The starting design is an 81-residue minibinder that lies with its second and third helices against a bacterial 4Fe-4S Mo/W bis-MGD-type domain-containing protein, of which the sequence here may be one domain.

Starting design: AIVMSMFKEIFRYYKITRKMIKRKYRKTSNKKKRKLLRDYYTFLMLIKKLAKEYAKDPNSEKPASILLKLIKKLFRKVKAA

Target: MKRLLSLGLRRLGWLPFDFLVSRVNRHPGKAVIPPGELWLVVDGGAKKWACMSCPGGCGVQISLSLNPDRRPRWSVESDFWGRPTVSPSIHQQKMCRCHFWIKKGSIEWCK

Computed backbone of the complex, before any changes:
């Protein structure tokens, strides 16, 4: 399937990414999300959340609201390979306080 | 028409690359090279499967372009291996 091809291409150095989208139908709550996965929560055809483990190494779950009627809010698009692009940037305020963009599945760190 | 031309070219590269992988695999006992050729074969099969599915869709120009670029790169890597 495409996920296996994407992972194999990364292993060969042909397709750069840190994250692939995984679609789920329920918010993960307190569950640990595997590193390198962005869980896209879709309920009733609507994108509700984008959840991931903090890439800064602290392991804190980051949950981004995709609700257009709420602030703060984000948007997530994925490409053919399943690599997410998240807008706007993500500033984790807890443990490591990392600040970054995700563009075509790759982390772009803010200074 | 352009979309079908791209898939025809993808399948032509598939056939050539498959033969080359099999030939090189038979001719080497190097463990690392055999593993690389198995990985290339797996990728080739995935590309072929995706191309077969997208070929059914007349509006698959973008997937066709992506897969064509990819199979050409795979062919070059197998040739150099």
């Amino acid at each position: 399937m495409k996920r296996l091809l994407s992972l194999g291409l990364r292993r060969l150095g042909w397709l750069p990414f840190d994250f692939l989208v995984s679609r789920v139908n329920r918010h993960p709550g307190k569950a640990v999300i595997p590193p390198g996965e962005l869980w896209l929560v879709v309920d009733g055809g609507a994108k509700k959340w984008a959840c991931m483990s903090c890439p800064g190494g602290c392991g804190v779950q980051i949950s981004l609201s995709l609700n257009p009627d709420r602030r703060p809010r984000w948007s997530v698009e994925s490409d053919f390979w399943g690599r997410p692009t998240v807008s706007p940037s993500i500033h984790q305020q807890k443990m490591c306080r990392c600040h970054f963009w995700i563009k075509k599945g790759s982390i772009e760190w803010c200074k | 028409a352009i979309v079908m031309s791209m898939f025809k070219e993808i399948f032509r590269y598939y056939k050539i690359t498959r033969k080359m992988i099999k030939r090189k695999y038979r001719k080497t006992s190097n463990k690392k090279k055999r593993k690389l050729l198995r990985d290339y074969y797996t990728f080739l099969m995935l590309i072929k499967k995706l191309a077969k599915e997208y070929a059914k869709d007349p509006n698959s120009e973008k997937p066709a372009s992506i897969l064509l670029k990819l199979i050409k790169k795979l062919f070059r890597k197998v040739k150099a291996a």

Binder helix 2 runs along the target's largely helical stretch from Met1 to Leu12, which is rich in leucine. Helix 3 mostly meets the target's aromatic loop residues Trp14, Phe80 and Trp81. All structures and effects on binding described here are computed rather than measured. Each mutant is built on and compared with the reference, the best design up to that point.

Problem. What does the replacement K73S do in binder helix 3?

Solution. Predicted binding is reduced, and the starting design remains the reference. Lys73 lies against target Trp14, whereas the serine mutant cannot be placed reliably on the target. Lysine has a long hydrocarbon stem that can cover an aromatic ring, and serine is probably too short to stand in for it.

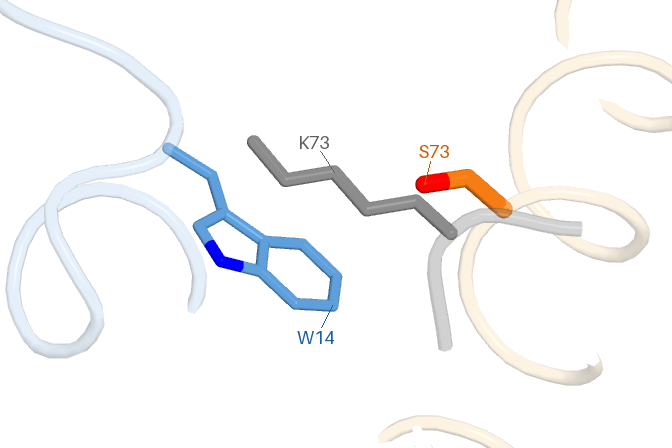
K73S is shown with the old side chain in gray, the new one in orange and target Trp14 in blue. Dashes in these pictures mark polar contacts in a single prediction; the discussion ignores those that don't recur across predictions.

Problem. How does L50F, in helix 2, compare?

Solution. Predicted binding is improved, making this mutant the reference. Leu50 touches target Lys2, while Phe50 rests on target Met1 and Leu5. These nonpolar partners plausibly suit the ring in this setting, even though binder Tyr54 loses its packing against target Phe80, as does binder Leu70 against target Trp14.

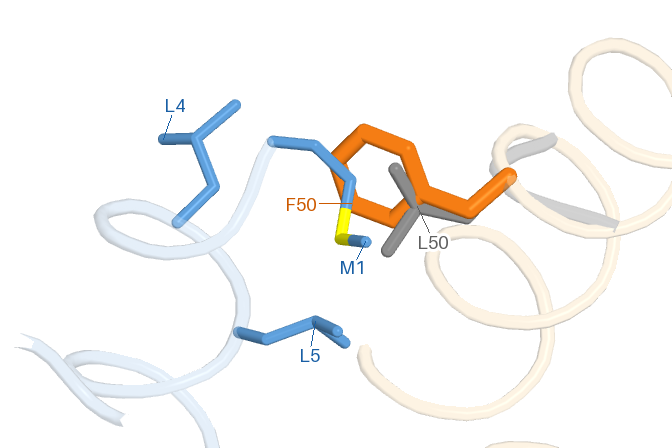
L50F is shown with target Met1, Leu4 and Leu5, the old binder laid onto the new pose.

Problem. What follows from shortening a helix 3 side chain with L74V?

Solution. Predicted binding is essentially unchanged, so Leu74 stays. Valine still reaches target Trp14, and binder Tyr40 picks up contact with the same ring. The smaller side chain seems adequate without offering an advantage.

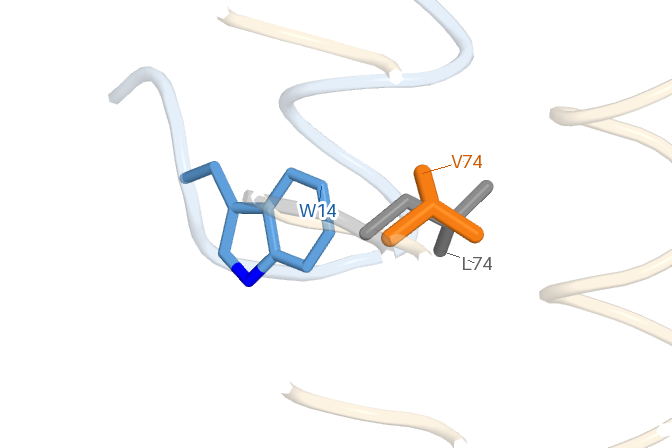
L74V is shown beside target Trp14.

Problem. Suppose K77L exchanges a charged residue in helix 3 for a nonpolar one. What happens?

Solution. Predicted binding is greatly reduced, and Lys77 is kept. The lysine leans on target Trp14, but with leucine no dependable binding arrangement emerges. Hydrophobicity alone appears insufficient. Lysine's reach may matter, or its positive charge, which can interact favorably with an aromatic face.

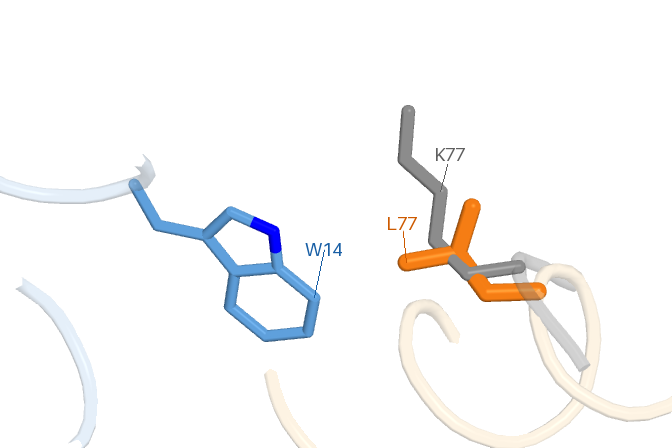
K77L is shown next to target Trp14.

Problem. What is the effect of D39Q, which removes a negative charge from helix 2?

Solution. The replacement leaves predicted binding about the same and is not carried forward. Asp39 forms a salt bridge with target Arg11, whereas Gln39 only grazes target Arg11 and Leu12. Meanwhile, binder Lys35 no longer sits near the like charge of that arginine, and binder Leu70 gains contact with target Leu5. These shifts may offset the lost bridge.

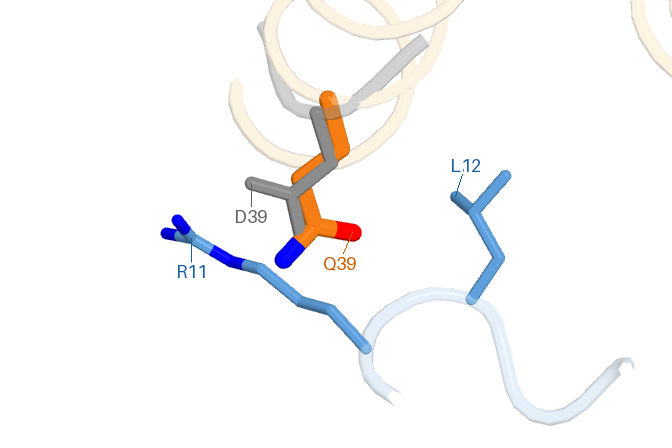
D39Q is shown with target Arg11 and Leu12.

Problem. How does the design respond when F50I trades a ring for a branched side chain?

Solution. Predicted binding holds roughly steady, and the reference keeps Phe50. Isoleucine meets target Met1 and Leu5 just as phenylalanine does, and binder Leu70 also comes against that leucine. The patch apparently does not require an aromatic partner.

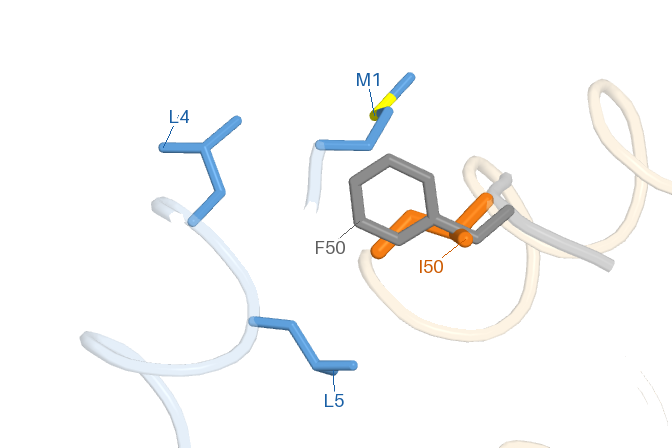
F50I is shown with target Met1, Leu4 and Leu5.

Problem. What comes of pairing F43W in helix 2 with K77F in helix 3?

Solution. Predicted binding is sharply reduced, and neither replacement is kept. In the reference, Phe43 covers target Leu5, Gly8, Leu9 and Leu12, and Lys77 meets target Trp14. The mutant's placement is too uncertain to assign contacts. Tryptophan may crowd the target helix, but K77L suggests that losing the lysine could be enough by itself.

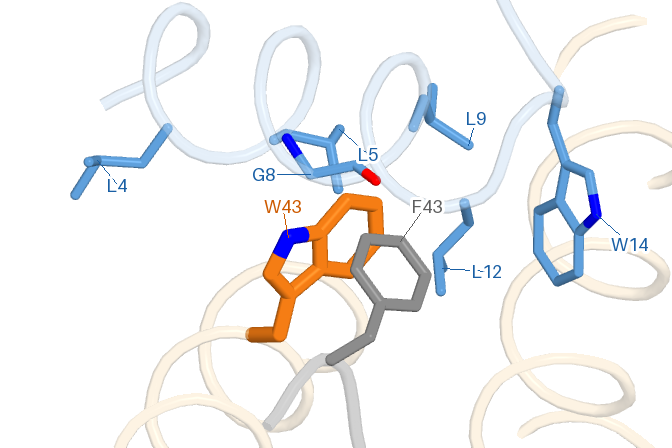
F43W is shown with target Leu4, Leu5, Gly8, Leu9, Leu12 and Trp14.

Problem. Where does L46F, in helix 2, leave the design?

Solution. It has reduced predicted binding, so Leu46 remains. Leucine spans target Leu4 and Leu5, while phenylalanine holds only Leu4. A flat, rigid ring probably fits these neighboring side chains less closely than leucine's forked tip.

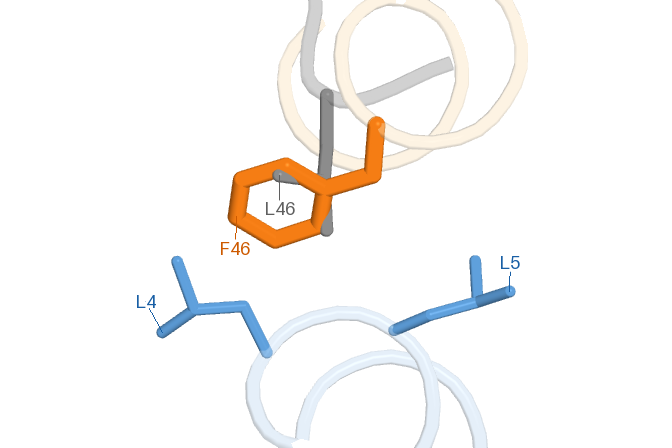
L46F is shown against target Leu4 and Leu5.

Problem. What if F50Y in helix 2 accompanies K62S in helix 3?

Solution. Predicted binding scarcely changes, and the reference stands. Tyr50 preserves the contacts of Phe50 with target Met1 and Leu5. Lys62 touches target Phe80, while Ser62 finds no lasting partner. That lysine contact seems dispensable, although opposing effects of the two replacements could cancel.

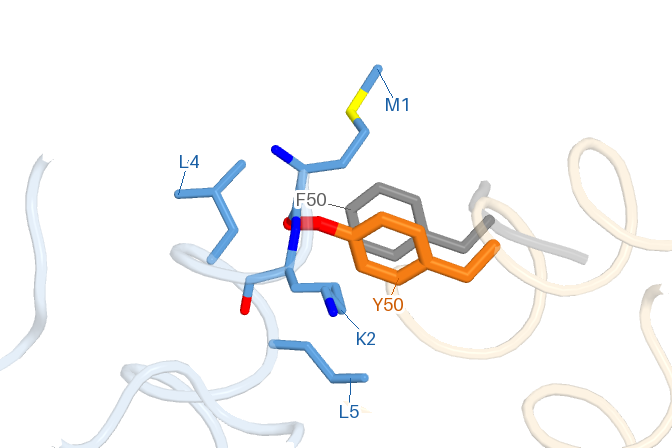
F50Y is shown with target Met1, Lys2, Leu4 and Leu5.

Problem. How does a larger residue fare in helix 3, with L70F?

Solution. Predicted binding is reduced, and the mutant is set aside. Leu70 only brushes target Leu9, Trp14 and Trp81, whereas Phe70 presses against them. The contacts do not explain the decline, a reminder that fuller packing need not mean a better design.

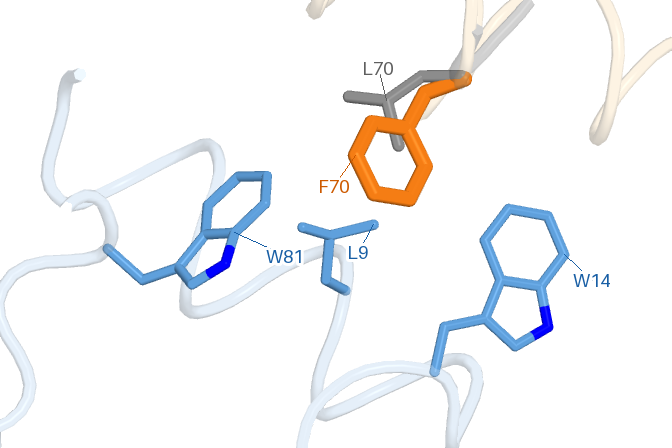
L70F is shown among target Leu9, Trp14 and Trp81.

Problem. And what does L70Y do at the same position?

Solution. With tyrosine, predicted binding is about unchanged, so Leu70 is retained. Tyr70 also turns leucine's light touch on target Leu9, Trp14 and Trp81 into closer packing. Only a hydroxyl separates it from phenylalanine, and the contacts do not reveal why it is better tolerated.

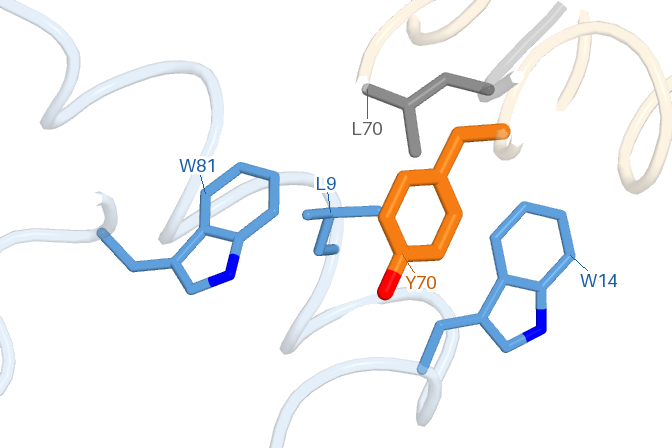
L70Y is shown among target Leu9, Trp14 and Trp81.

Problem. F50W enlarges one side chain while K77G removes another. What is the net result?

Solution. Together they reduce predicted binding, and both are dropped. Trp50 keeps the phenylalanine's contacts with target Met1 and Leu5 and adds target Lys2. Gly77 gives up the lysine's hold on target Trp14, and glycine also tends to loosen helices. The other mutants lacking Lys77 make that position the likelier cause, though this pair cannot settle it.

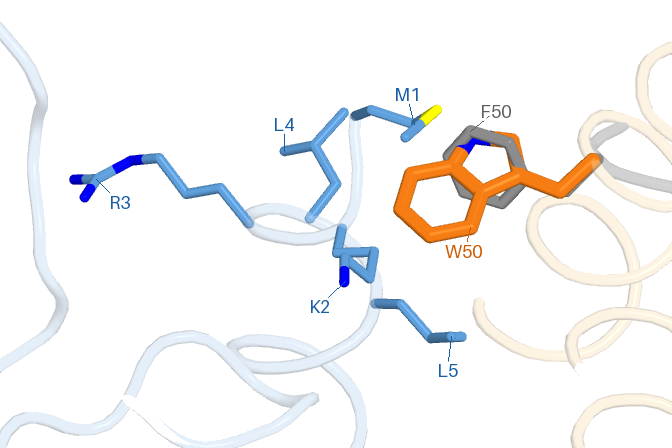
F50W is shown with target Met1, Lys2, Arg3, Leu4 and Leu5.

Problem. What happens when L74I changes a side chain's branching but not its size?

Solution. The result is reduced predicted binding, and Leu74 stays. Both isomers contact target Trp14, and binder Tyr40 gains packing on that ring, as it does with L74V. The contacts leave the loss unexplained. Branching near the backbone is unlikely to be the whole reason, since valine shares it and is tolerated.

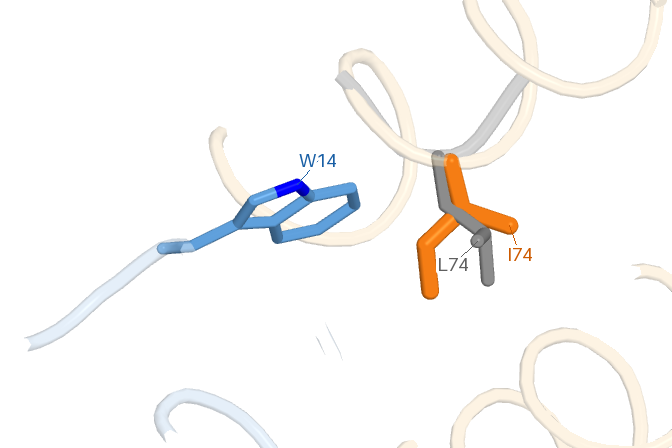
L74I is shown beside target Trp14.

Problem. How do K35Q and F43V, both in helix 2, perform together?

Solution. Predicted binding is improved, and the double mutant becomes the reference. Lys35 holds a positive charge near target Arg11, while neutral Gln35 just skims it. Val43 keeps the phenylalanine's contacts with target Gly8, Leu9 and Leu12 but lets go of Leu5. Binder Tyr40 and Leu70 both gain packing on target Trp14.

Glutamine may relieve repulsion, and valine may let the helices settle closer at target Gly8, which has no side chain. Neither replacement is tested alone, so the credit cannot be divided.

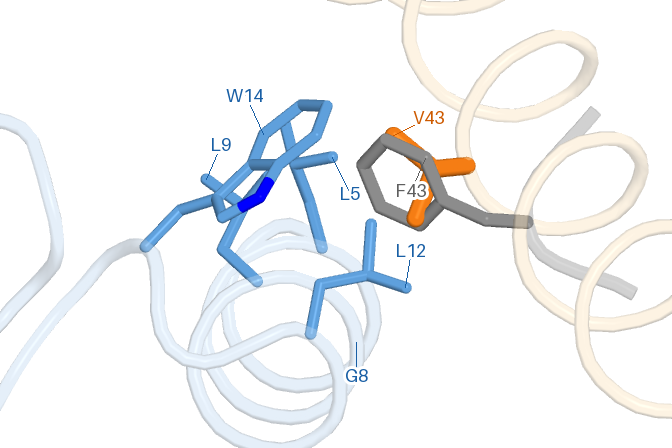
F43V is shown with target Leu5, Gly8, Leu9, Leu12 and Trp14.

Problem. What does trimming a methyl group with I66V do in helix 3?

Solution. Predicted binding stays much the same, and Ile66 is kept. Either residue sits against target Phe80 and Trp81, so the extra carbon appears to contribute little at this aromatic patch.

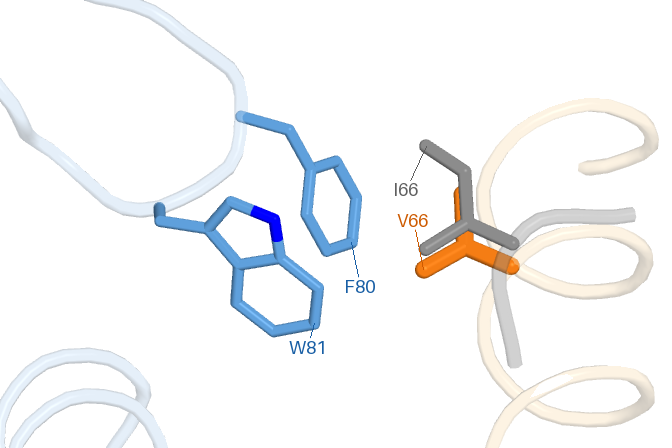
I66V is shown with target Phe80 and Trp81.

Problem. F50L restores the starting residue in helix 2. How does it compare with the present reference?

Solution. It improves predicted binding and takes over as the reference. Phe50 and Leu50 both contact target Met1, Lys2 and Leu5 here, but with leucine, binder Ile47 also settles onto target Leu5.

Phenylalanine is favored alongside binder Lys35 and Phe43, and leucine alongside Gln35 and Val43. Perhaps those replacements reseat helix 2 so that the smaller residue fits better. A preference found in one background need not carry into another.

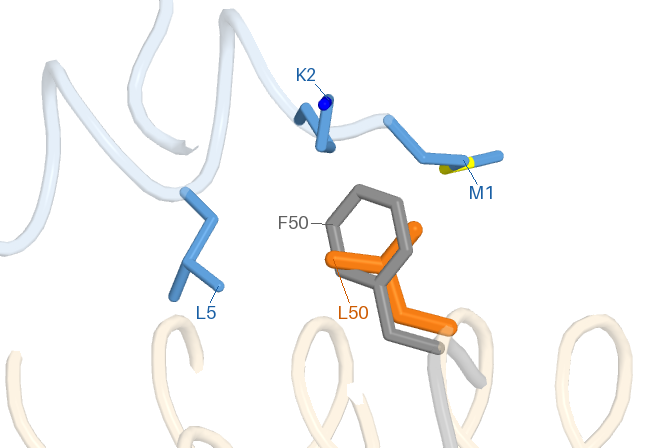
F50L is shown with target Met1, Lys2 and Leu5.

Problem. What is the consequence of K49A in helix 2?

Solution. There is no appreciable change in predicted binding, and Lys49 remains. Alanine touches target Met1 as lysine does, suggesting that this contact needs only the part of the residue nearest the backbone.

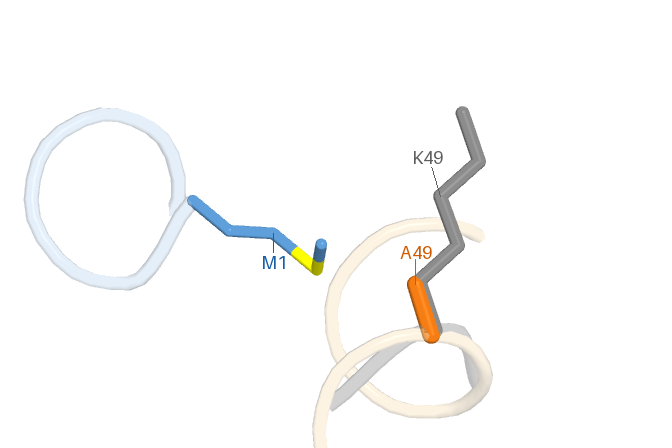
K49A is shown next to target Met1.

Problem. How does P63A, in helix 3, affect the design?

Solution. Predicted binding is practically unchanged, so Pro63 stays. Both residues rest against target Phe80. Alanine generally suits helices better, but either small nonpolar surface seems to serve here.

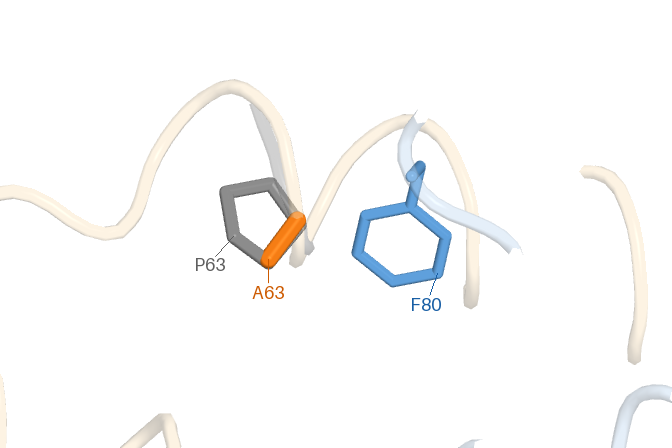
P63A is shown beside target Phe80.

The best design overall is the reference reached with F50L, and its predicted binding is greatly improved over the start, with a confidently modelled interface. Because position 50 has returned to leucine, it differs from the starting design only by K35Q and F43V.

Final design: AIVMSMFKEIFRYYKITRKMIKRKYRKTSNKKKRQLLRDYYTVLMLIKKLAKEYAKDPNSEKPASILLKLIKKLFRKVKAA

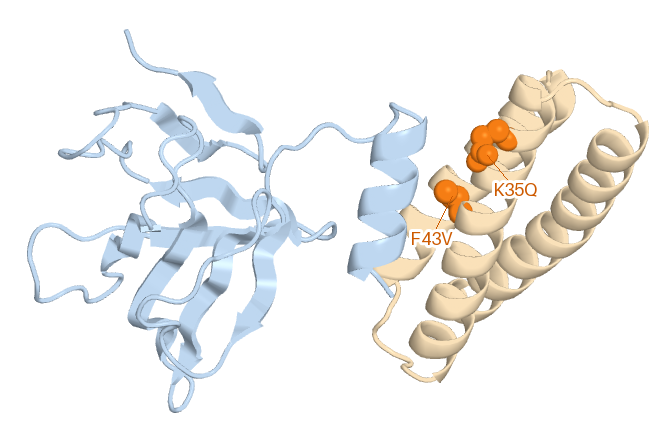
The whole final complex is shown with the target in pale blue, the binder in pale orange and the side chains that differ from the start as orange spheres.

Along the target's helical stretch, the predictions favor moderately sized aliphatic side chains on the binder: Val43 over target Gly8, Leu9 and Leu12, and Leu46, Ile47 and Leu50 around target Leu5. Valine is favored together with a neutral Gln35 near target Arg11. Binder Asp39 forms a salt bridge with that arginine, though glutamine does about as well in the background tested. Position 50 accepts several hydrophobic residues, with the best choice depending on the rest of the helix.

Around target Trp14, the favored binder offers Tyr40, Leu70 and Leu74, along with the long side chains of Lys73 and Lys77. Binder Tyr54, Pro63 and Ile66 cover the patch formed by target Phe80 and Trp81, where smaller nonpolar residues are tolerated at 63 and 66.

The predictions argue most strongly against giving up binder Lys77, and also against serine at 73, phenylalanine at 46 or 70, and isoleucine at 74. They favor a close nonpolar fit with lysines beside target Trp14 over simply adding bulk or hydrophobicity.